# Designing an antibody Fv against a DUF721 domain-containing protein

The target is a DUF721 domain-containing protein from Spirochaetota.

Target sequence: MRDEGTEKILEKLLARLHCDDSNPYASLHRQWMDIVGVDLIAHVKLADVKGHTLVVEVDHPAWSNLVLMRKKQIIGRVRSAFPALDIKLLQLRVTG

Starting Fv, numbered sequentially along each chain: VH: QVQLVQSGAEVKKPGASVKVSCKASGYTFTSHFMHWVRQAPGQGLEYMGWITASGGGTNYAQKFQGRVTMTRDTSISTVYMEVRRLRSDDTAVYYCATQGSLGGVWGQGTLVTVSS VL: DIVMTQSPSSLSASVGDRVTITCRASQNILISLHWYQHEPGKAPKLLIYAASKLQGGVTSRFSGSGSGTDFTLTISTLQPEDFATYYCLQTLGDSETFGGGTKVDIK

The predicted pose of the binder on its target:
């Protein structure tokens, strides 16, 4: 079964290119420094939102530990700023 | 230019409440958290908590849980911080600050004096 | 809460001196430590973030080092505008906490 939710999300994002704060993905990017903190912002990127999972990318494995120690804080900040996303989980990726 | 302008000094009696405002300009208000920090006379800086301008969610330091309420009005780019059941040791200068984790712009401070 | 123990609480120094200030965290905070300068009558100013990164617009006389539990702020050559109180801040959790501060006075 193909994920119809992903295709609809892409269509909605394209239709919202002319809308300000109605695009939660764009708003998440704008708030990313406040969400992860000034100490992580240079090394930790928002990669994706998949369902209720925040996908986070680090540029080196050394940052993974700090992200994991702050996981509850990061999820809590996203939930406080974007309650409708109902983020519950954080998935970590390392890029080389 | 990013600016945070706070309401003026206040004198209160113990048991009363105080509500300090912080008006933001020069940036997109809903794209940043607002933090609050205070400093009592002769003391160091004390972190109080934050509010998300976009969603209105808050987080308070444990010492202030139950006594502090932060709200915002996005139509006038303003955050409010209220301390209830004031005590004499709540006498302090209260600061609002923007940026990721307090590194950005700070307001000028609001002196709140609690005296009998 | 994570307790930050800052030392010394005050020091006297002359223009040109090297000044060293320390903070110790009650638990491992990795590099989630930042240094602020606070002059009376002004808002606090960020100097160093992530233990060692110099904030834009801040003079390179300031440097930071450390990780885990022990952190140091160094002023390499003290200038007249550096007489202020300095604070460390930990941001590992939502319950962020400042150190007690170090007042740097003119000798």
């Amino acid at each position: 079964m193909r994920d119809e939710g992903t295709e609809k999300i892409l269509e909605k994002l394209l239709a919202r290119l002319h809308c300000d704060d109605s695009n939660p993905y764009a708003s998440l990017h704008r708030q990313w420094m406040d969400i992860v903190g000034v100490d992580l912002i240079a090394h930790v990127k928002l990669a994706d939102v998949k369902g209720h999972t925040l996908v986070v990318e680090v540029d080196h494995p050394a940052w993974s530990n700090l992200v994991l120690m702050r996981k509850k804080q990061i999820i809590g900040r996203v939930r406080s700023a974007f309650p409708a996303l109902d983020i519950k989980l954080l998935q970590l990726r390392v890029t080389g | 230019q990013v600016q945070l302008v706070q309401s003026g000094a206040e004198v209160k009696k113990p048991g009363a409440s105080v509500k300090v405002s912080c008006k933001a300009s020069g940036y997109t208000f809903t794209s940043h958290f607002m933090h609050w920090v205070r400093q009592a006379p002769g003391q160091g800086l004390e972190y109080m908590g934050w509010i998300t301008a976009s969603g209105g969610g808050t987080n308070y330091a444990q010492k202030f849980q139950g006594r502090v309420t932060m709200t915002r009005d996005t139509s006038i780019s303003t955050v409010y911080m209220e301390v209830r059941r004031l005590r004499s040791d709540d006498t302090a200068v209260y600061y609002c600050a923007t940026q990721g984790s307090l590194g950005g712009v700070w307001g000028q401070g609001t002196l709140v004096t609690v005296s009998s | 809460d994570i307790v930050m123990t800052q030392s010394p609480s005050s020091l006297s120094a002359s223009v040109g001196d090297r000044v060293t200030i320390t903070c110790r965290a009650s638990q491992n905070i990795l590099i989630s430590l930042h240094w602020y300068q606070h002059e009376p009558g002004k808002a606090p100013k960020l100097l160093i973030y992530a233990a060692s990164k110099l904030q834009g617009g801040v003079t390179s006389r300031f440097s930071g080092s450390g990780s885990g539990t022990d952190f140091t702020l160094t002023i390499s050559t003290l200038q007249p505008e550096d007489f202020a109180t300095y604070y460390c801040l930990q941001t590992l959790g939502d319950s962020e906490t400042f150190g007690g501060g170090t007042k740097v006075d003119i000798k």

All structures and effects on binding are computed by a model, not measured.

## Around target D34, V38 and D39

The first candidate makes two VL changes, N to K at position 28 in CDR-L1 and Y to V at framework position 49. It ranks about level with its parent, the starting design, which stays in place. Either residue at position 28 only grazes target M69, and valine rests against target V38 as tyrosine does.

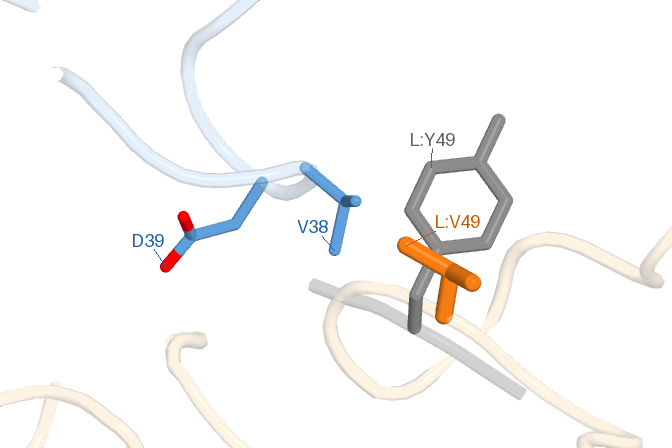
Y to V at VL position 49, near target V38 and D39, with the old side chain gray, the new one orange and target residues blue. Each close-up shows one of several predicted models, with close polar atoms joined by dashes; the text counts only contacts that most of the models share.

Next come two VH changes, F to L at position 33 in CDR-H1 and G to Y at position 100 in CDR-H3. The pair scores far below the parent. Leucine keeps the backbone hydrogen bond to target D34 and the packing against D34 and R77. Tyrosine trades glycine's backbone hydrogen bond to target D34 for contact with V38, and VL H34 loses its contact with target D39. Either change could be responsible.

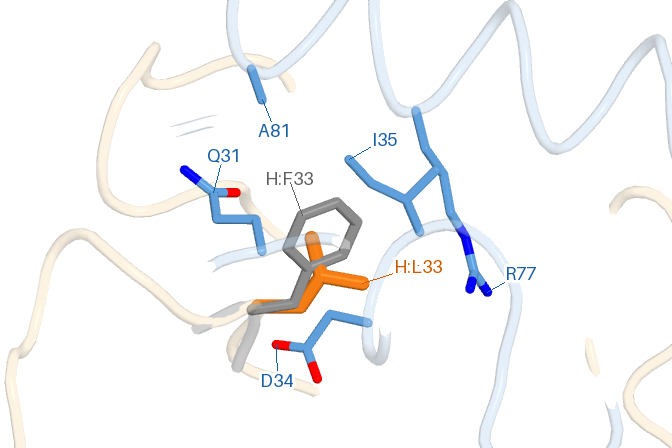
F to L at VH position 33, among target Q31, D34, I35, R77 and A81.

In VL CDR-L1, I to T at position 31 is combined with S to I at position 32. This candidate ranks far worse. VL I31 lies against target W63 and L66, whereas the smaller threonine finds no lasting contact. Isoleucine at position 32 reaches target L66 and R70 but cannot make serine's hydrogen bond to D39. Both losses plausibly contribute.

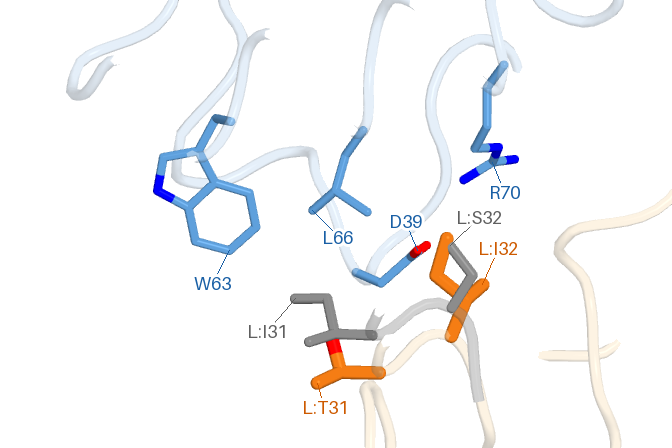
I to T at VL position 31 and S to I at position 32, with target D39, W63, L66 and R70.

## The VH loops against the target helices

VH CDR-H2 now receives T to Q at position 52 and S to A at position 54. The result is roughly a tie, and the parent is kept. Glutamine gives up threonine's contacts with target S80 but hydrogen-bonds to Q31 and the backbone of A81, the very bonds that vanish with VH S54. One position may therefore be compensating for the other.

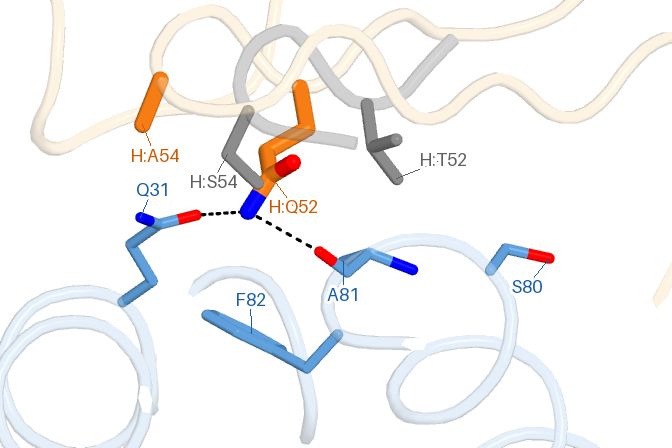
T to Q at VH position 52 and S to A at position 54, with target Q31, S80, A81 and F82.

A single change, F to S at VH position 33, scores far below the parent. Phenylalanine packs against target D34 and R77, while the serine variant cannot be placed reliably on the target, so its contacts are unknown. The large ring probably supplies packing that a small hydroxyl side chain cannot.

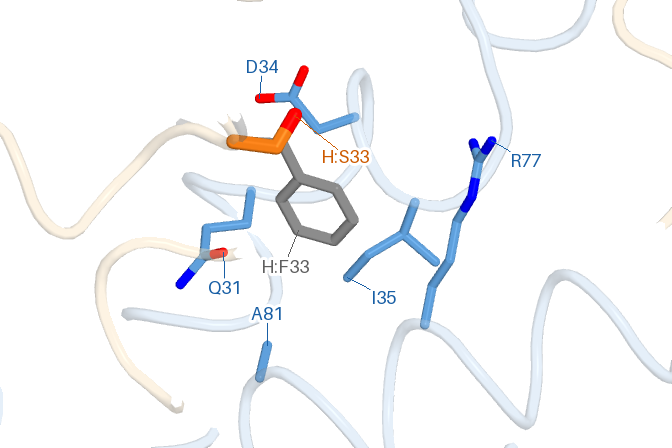
F to S at VH position 33, laid onto the parent's pose beside target D34 and R77.

The next candidate pairs T to N at VH position 52 with G to N at VL position 93 in CDR-L3. It ranks better and becomes the parent. Threonine hydrogen-bonds to the backbone of target S80; asparagine, whose amide can both donate and accept, bonds to Q31 and S80 while still packing against S80 and A81. VL position 93 keeps its backbone bond to target Q73. Among other shifts, VH S54 loses its bond to target Q31. The contacts point toward VH N52, but neither change is tested alone.

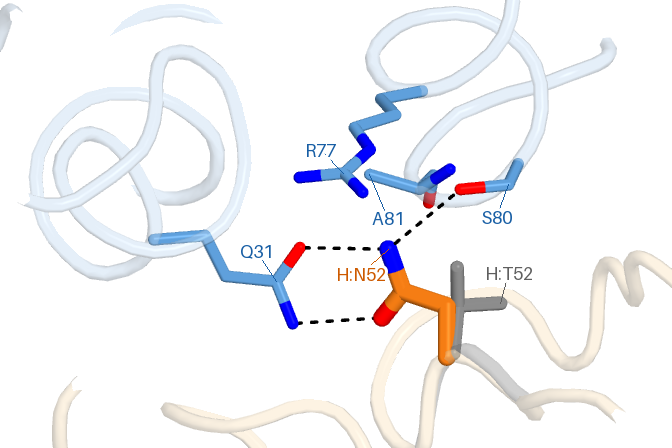
T to N at VH position 52, with target Q31, R77, S80 and A81.

On this parent, F to R at VH position 33 accompanies D to L at VL position 94. The candidate ranks far worse, and no dependable binding arrangement emerges. In the parent, VH F33 packs against target R77 and VL D94 forms a salt bridge with it. Adding a positive charge near that arginine while removing a negative one is likely unfavorable, as is losing the ring.

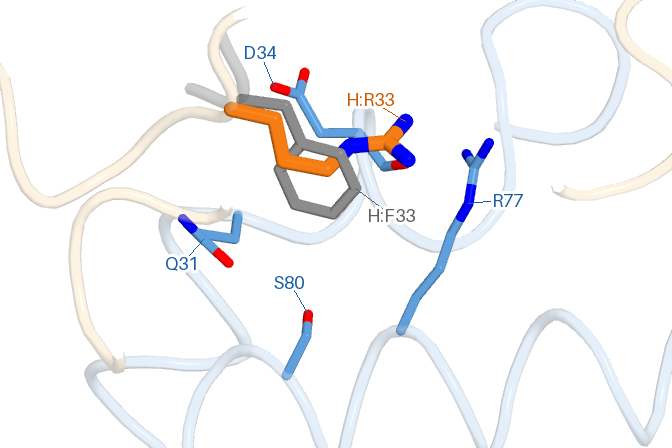
F to R at VH position 33, laid onto the parent's pose with target Q31, D34, R77 and S80.

S to N at VH position 31, in CDR-H1, scores above the parent and is carried forward. Serine only skims target R30, Q31 and D34, whereas the longer asparagine settles against R30. Elsewhere, VL L92 gains a backbone hydrogen bond to target R70, and VL N93 bonds to the target backbone at M69 and Q73. The gain belongs to this one change, although part of it may be indirect.

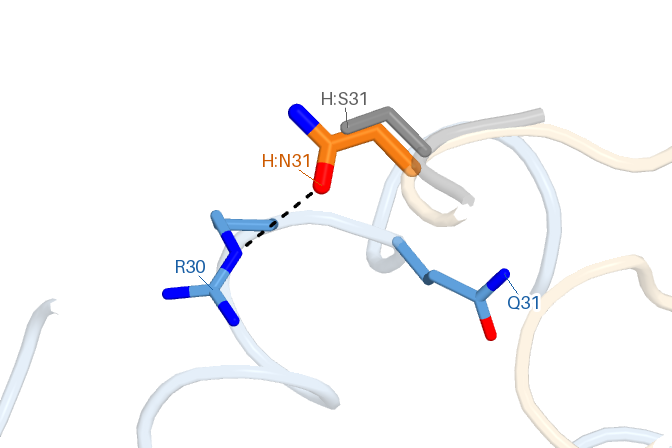
S to N at VH position 31, beside target R30 and Q31.

Two VH changes follow, S to I at position 54 and S to A at position 101 in CDR-H3. Together they rank better, and both enter the parent. VH S54 by now only brushes target Q31, while isoleucine packs against S27, Q31 and F82. Position 101 stays at the fringe of target V38 either way. The added nonpolar packing is the likelier explanation, though the pairing leaves it unproven.

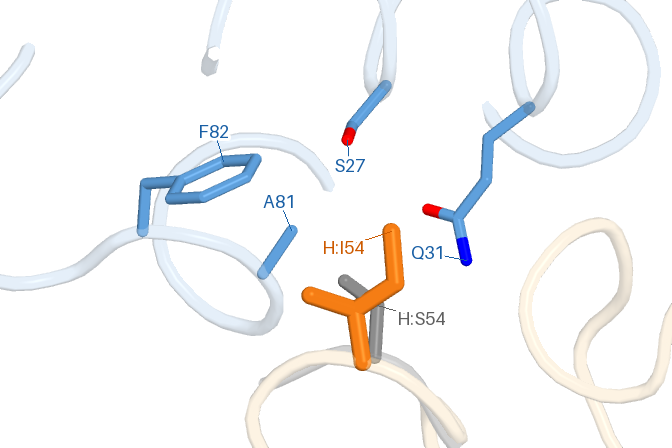
S to I at VH position 54, with target S27, Q31, A81 and F82.

With F to N at VH position 33 alone, the design scores far below the parent. Asparagine retains the backbone bond and packing with target D34 but loses the ring's contacts with Q31 and R77. Hydrogen bonds from VH N52 to target S80 and from VL S32 to target R70 also disappear. Holding D34 is apparently not enough without the ring's broad surface.

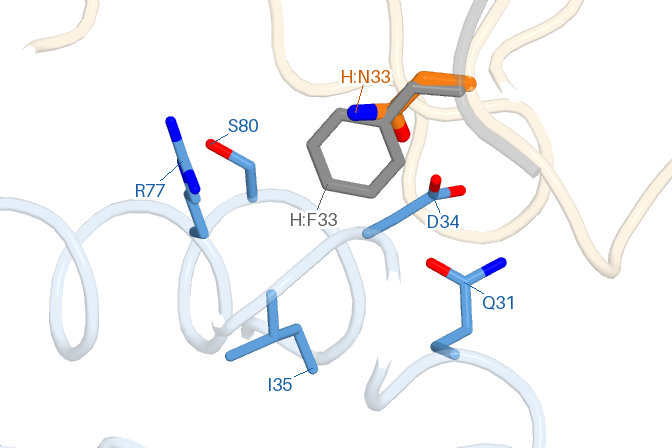
F to N at VH position 33, among target Q31, D34, I35, R77 and S80.

## The VL loops near target D39 and R70

In VL, S to R at position 32 comes with N to D at position 93. The ranking hardly moves, and neither is retained. Serine hydrogen-bonds to target D39 and R70. Arginine forms a salt bridge with D39 and bonds to Q73 and the V36 backbone, but brings its positive charge close to R70. VL D93 turns a glancing contact into a salt bridge with target R70. Repulsion and lost contacts, including those of VL D94 with target Q73, may offset the gains.

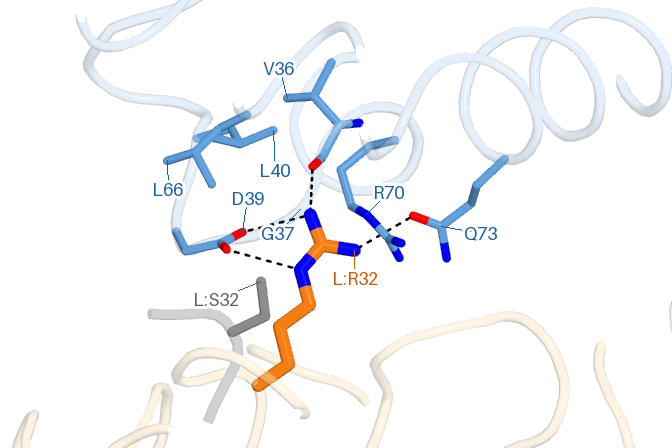
S to R at VL position 32, with target V36, D39, R70 and Q73.

## CDR-H2 beside target S27, Q31 and F82

Back in VH, I to L at position 54 is joined by A to E at position 101. This candidate scores about even with the parent, which stands. Leucine still packs against target Q31 and F82, exchanging S27 for A81, so a similar aliphatic group seems acceptable. Glutamate, like alanine, scarcely reaches target V38.

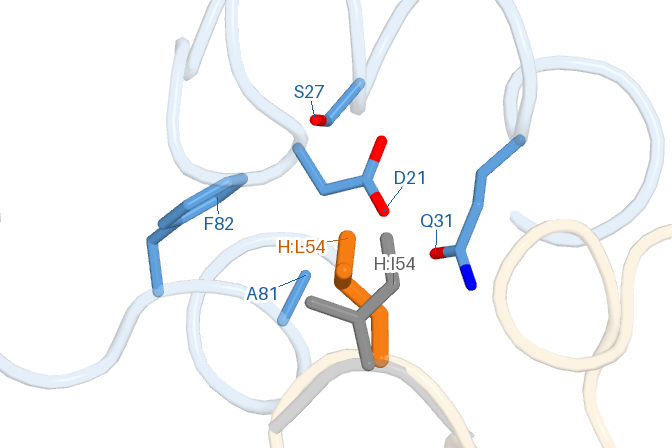
I to L at VH position 54, with target S27, Q31, A81 and F82.

Combining I to N at VH position 54 with N to D at VL position 93 gives a candidate that ranks worse. The polar asparagine makes only faint contact where isoleucine packs. This time VL D93 forms no salt bridge, and VL S32 loses its bond to target R70. Lost packing at position 54 is a reasonable explanation, but the VL change may contribute.

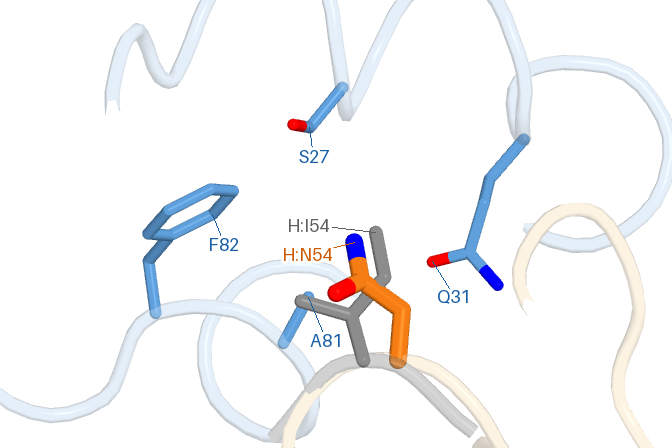
I to N at VH position 54, near target S27, Q31, A81 and F82.

Another candidate carries I to F at VH position 54 and G to S at VH position 57. It scores far below the parent. Phenylalanine packs against target S27 and F82 but not Q31. Serine contacts and hydrogen-bonds to target S80, replacing glycine's backbone-to-backbone bond, while VH W50 loses its packing and VH N52 its hydrogen bond with that residue. Extra bulk at either position may disturb how the loop sits.

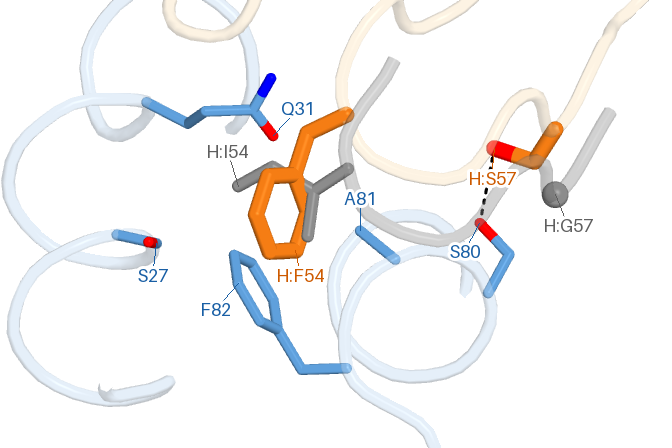
I to F at VH position 54 and G to S at position 57, with target S27, Q31, S80 and F82.

Two VH positions return to their starting residues, through N to S at position 31 and I to S at position 54. The candidate ranks worse and is dropped. VH S31 still packs against target R30, but VH S54 only grazes the surface that isoleucine covers, and VH F33 loses its packing with target Q31. This again suggests that aliphatic packing at position 54 matters, without isolating it.

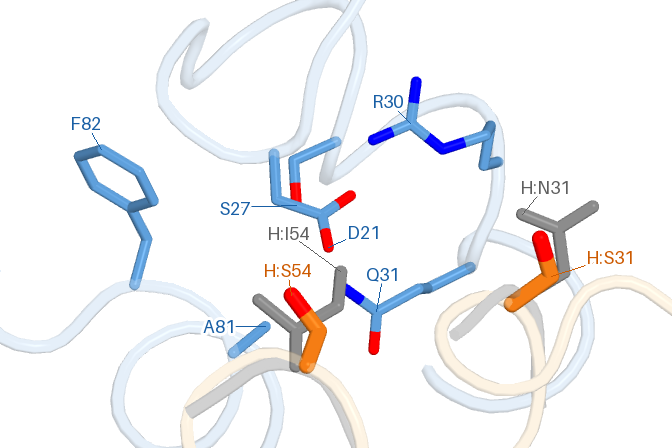
N to S at VH position 31 and I to S at position 54, with target S27, R30, Q31 and F82.

## The whole interface

The best design overall: VH: QVQLVQSGAEVKKPGASVKVSCKASGYTFTNHFMHWVRQAPGQGLEYMGWINAIGGGTNYAQKFQGRVTMTRDTSISTVYMEVRRLRSDDTAVYYCATQGALGGVWGQGTLVTVSS VL: DIVMTQSPSSLSASVGDRVTITCRASQNILISLHWYQHEPGKAPKLLIYAASKLQGGVTSRFSGSGSGTDFTLTISTLQPEDFATYYCLQTLNDSETFGGGTKVDIK

It carries S to N at position 31, T to N at position 52, S to I at position 54 and S to A at position 101 in VH, plus G to N at position 93 in VL. It ranks far better than the start, and its interface is predicted with confidence.

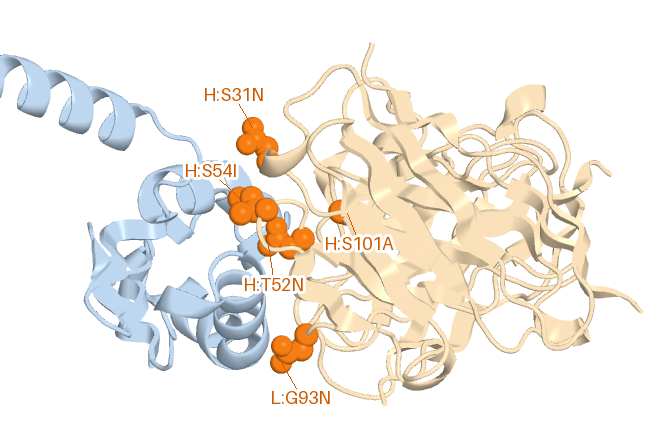
The final complex, with the target pale blue, the binder pale orange and side chains that differ from the start as orange spheres.

The predictions favor phenylalanine at VH position 33, spanning target Q31, D34 and R77. Around it they favor asparagine at VH position 31 against target R30 and, on evidence from paired changes, a hydrogen-bonding asparagine at VH position 52 and isoleucine or leucine at VH position 54 against target F82. The best design also keeps VH H32 bonded to target D34, and VH W50 and G57 against target S80.

In VL, the favored design offers acidic D94 and E96 to target R77, nonpolar L30 to target L66 and M69, and a hydrogen-bond donor at position 32 to target D39. VL positions 28 and 49 and VH position 101 appear tolerant.

The predictions argue most clearly against replacing VH F33, and more tentatively against small polar residues at VH position 54. Enlarging VH G57 or G100, putting phenylalanine at VH position 54, shrinking VL I31, or making VL S32 or D94 hydrophobic also calls for caution: each accompanies a large drop in predicted binding, though always alongside another change.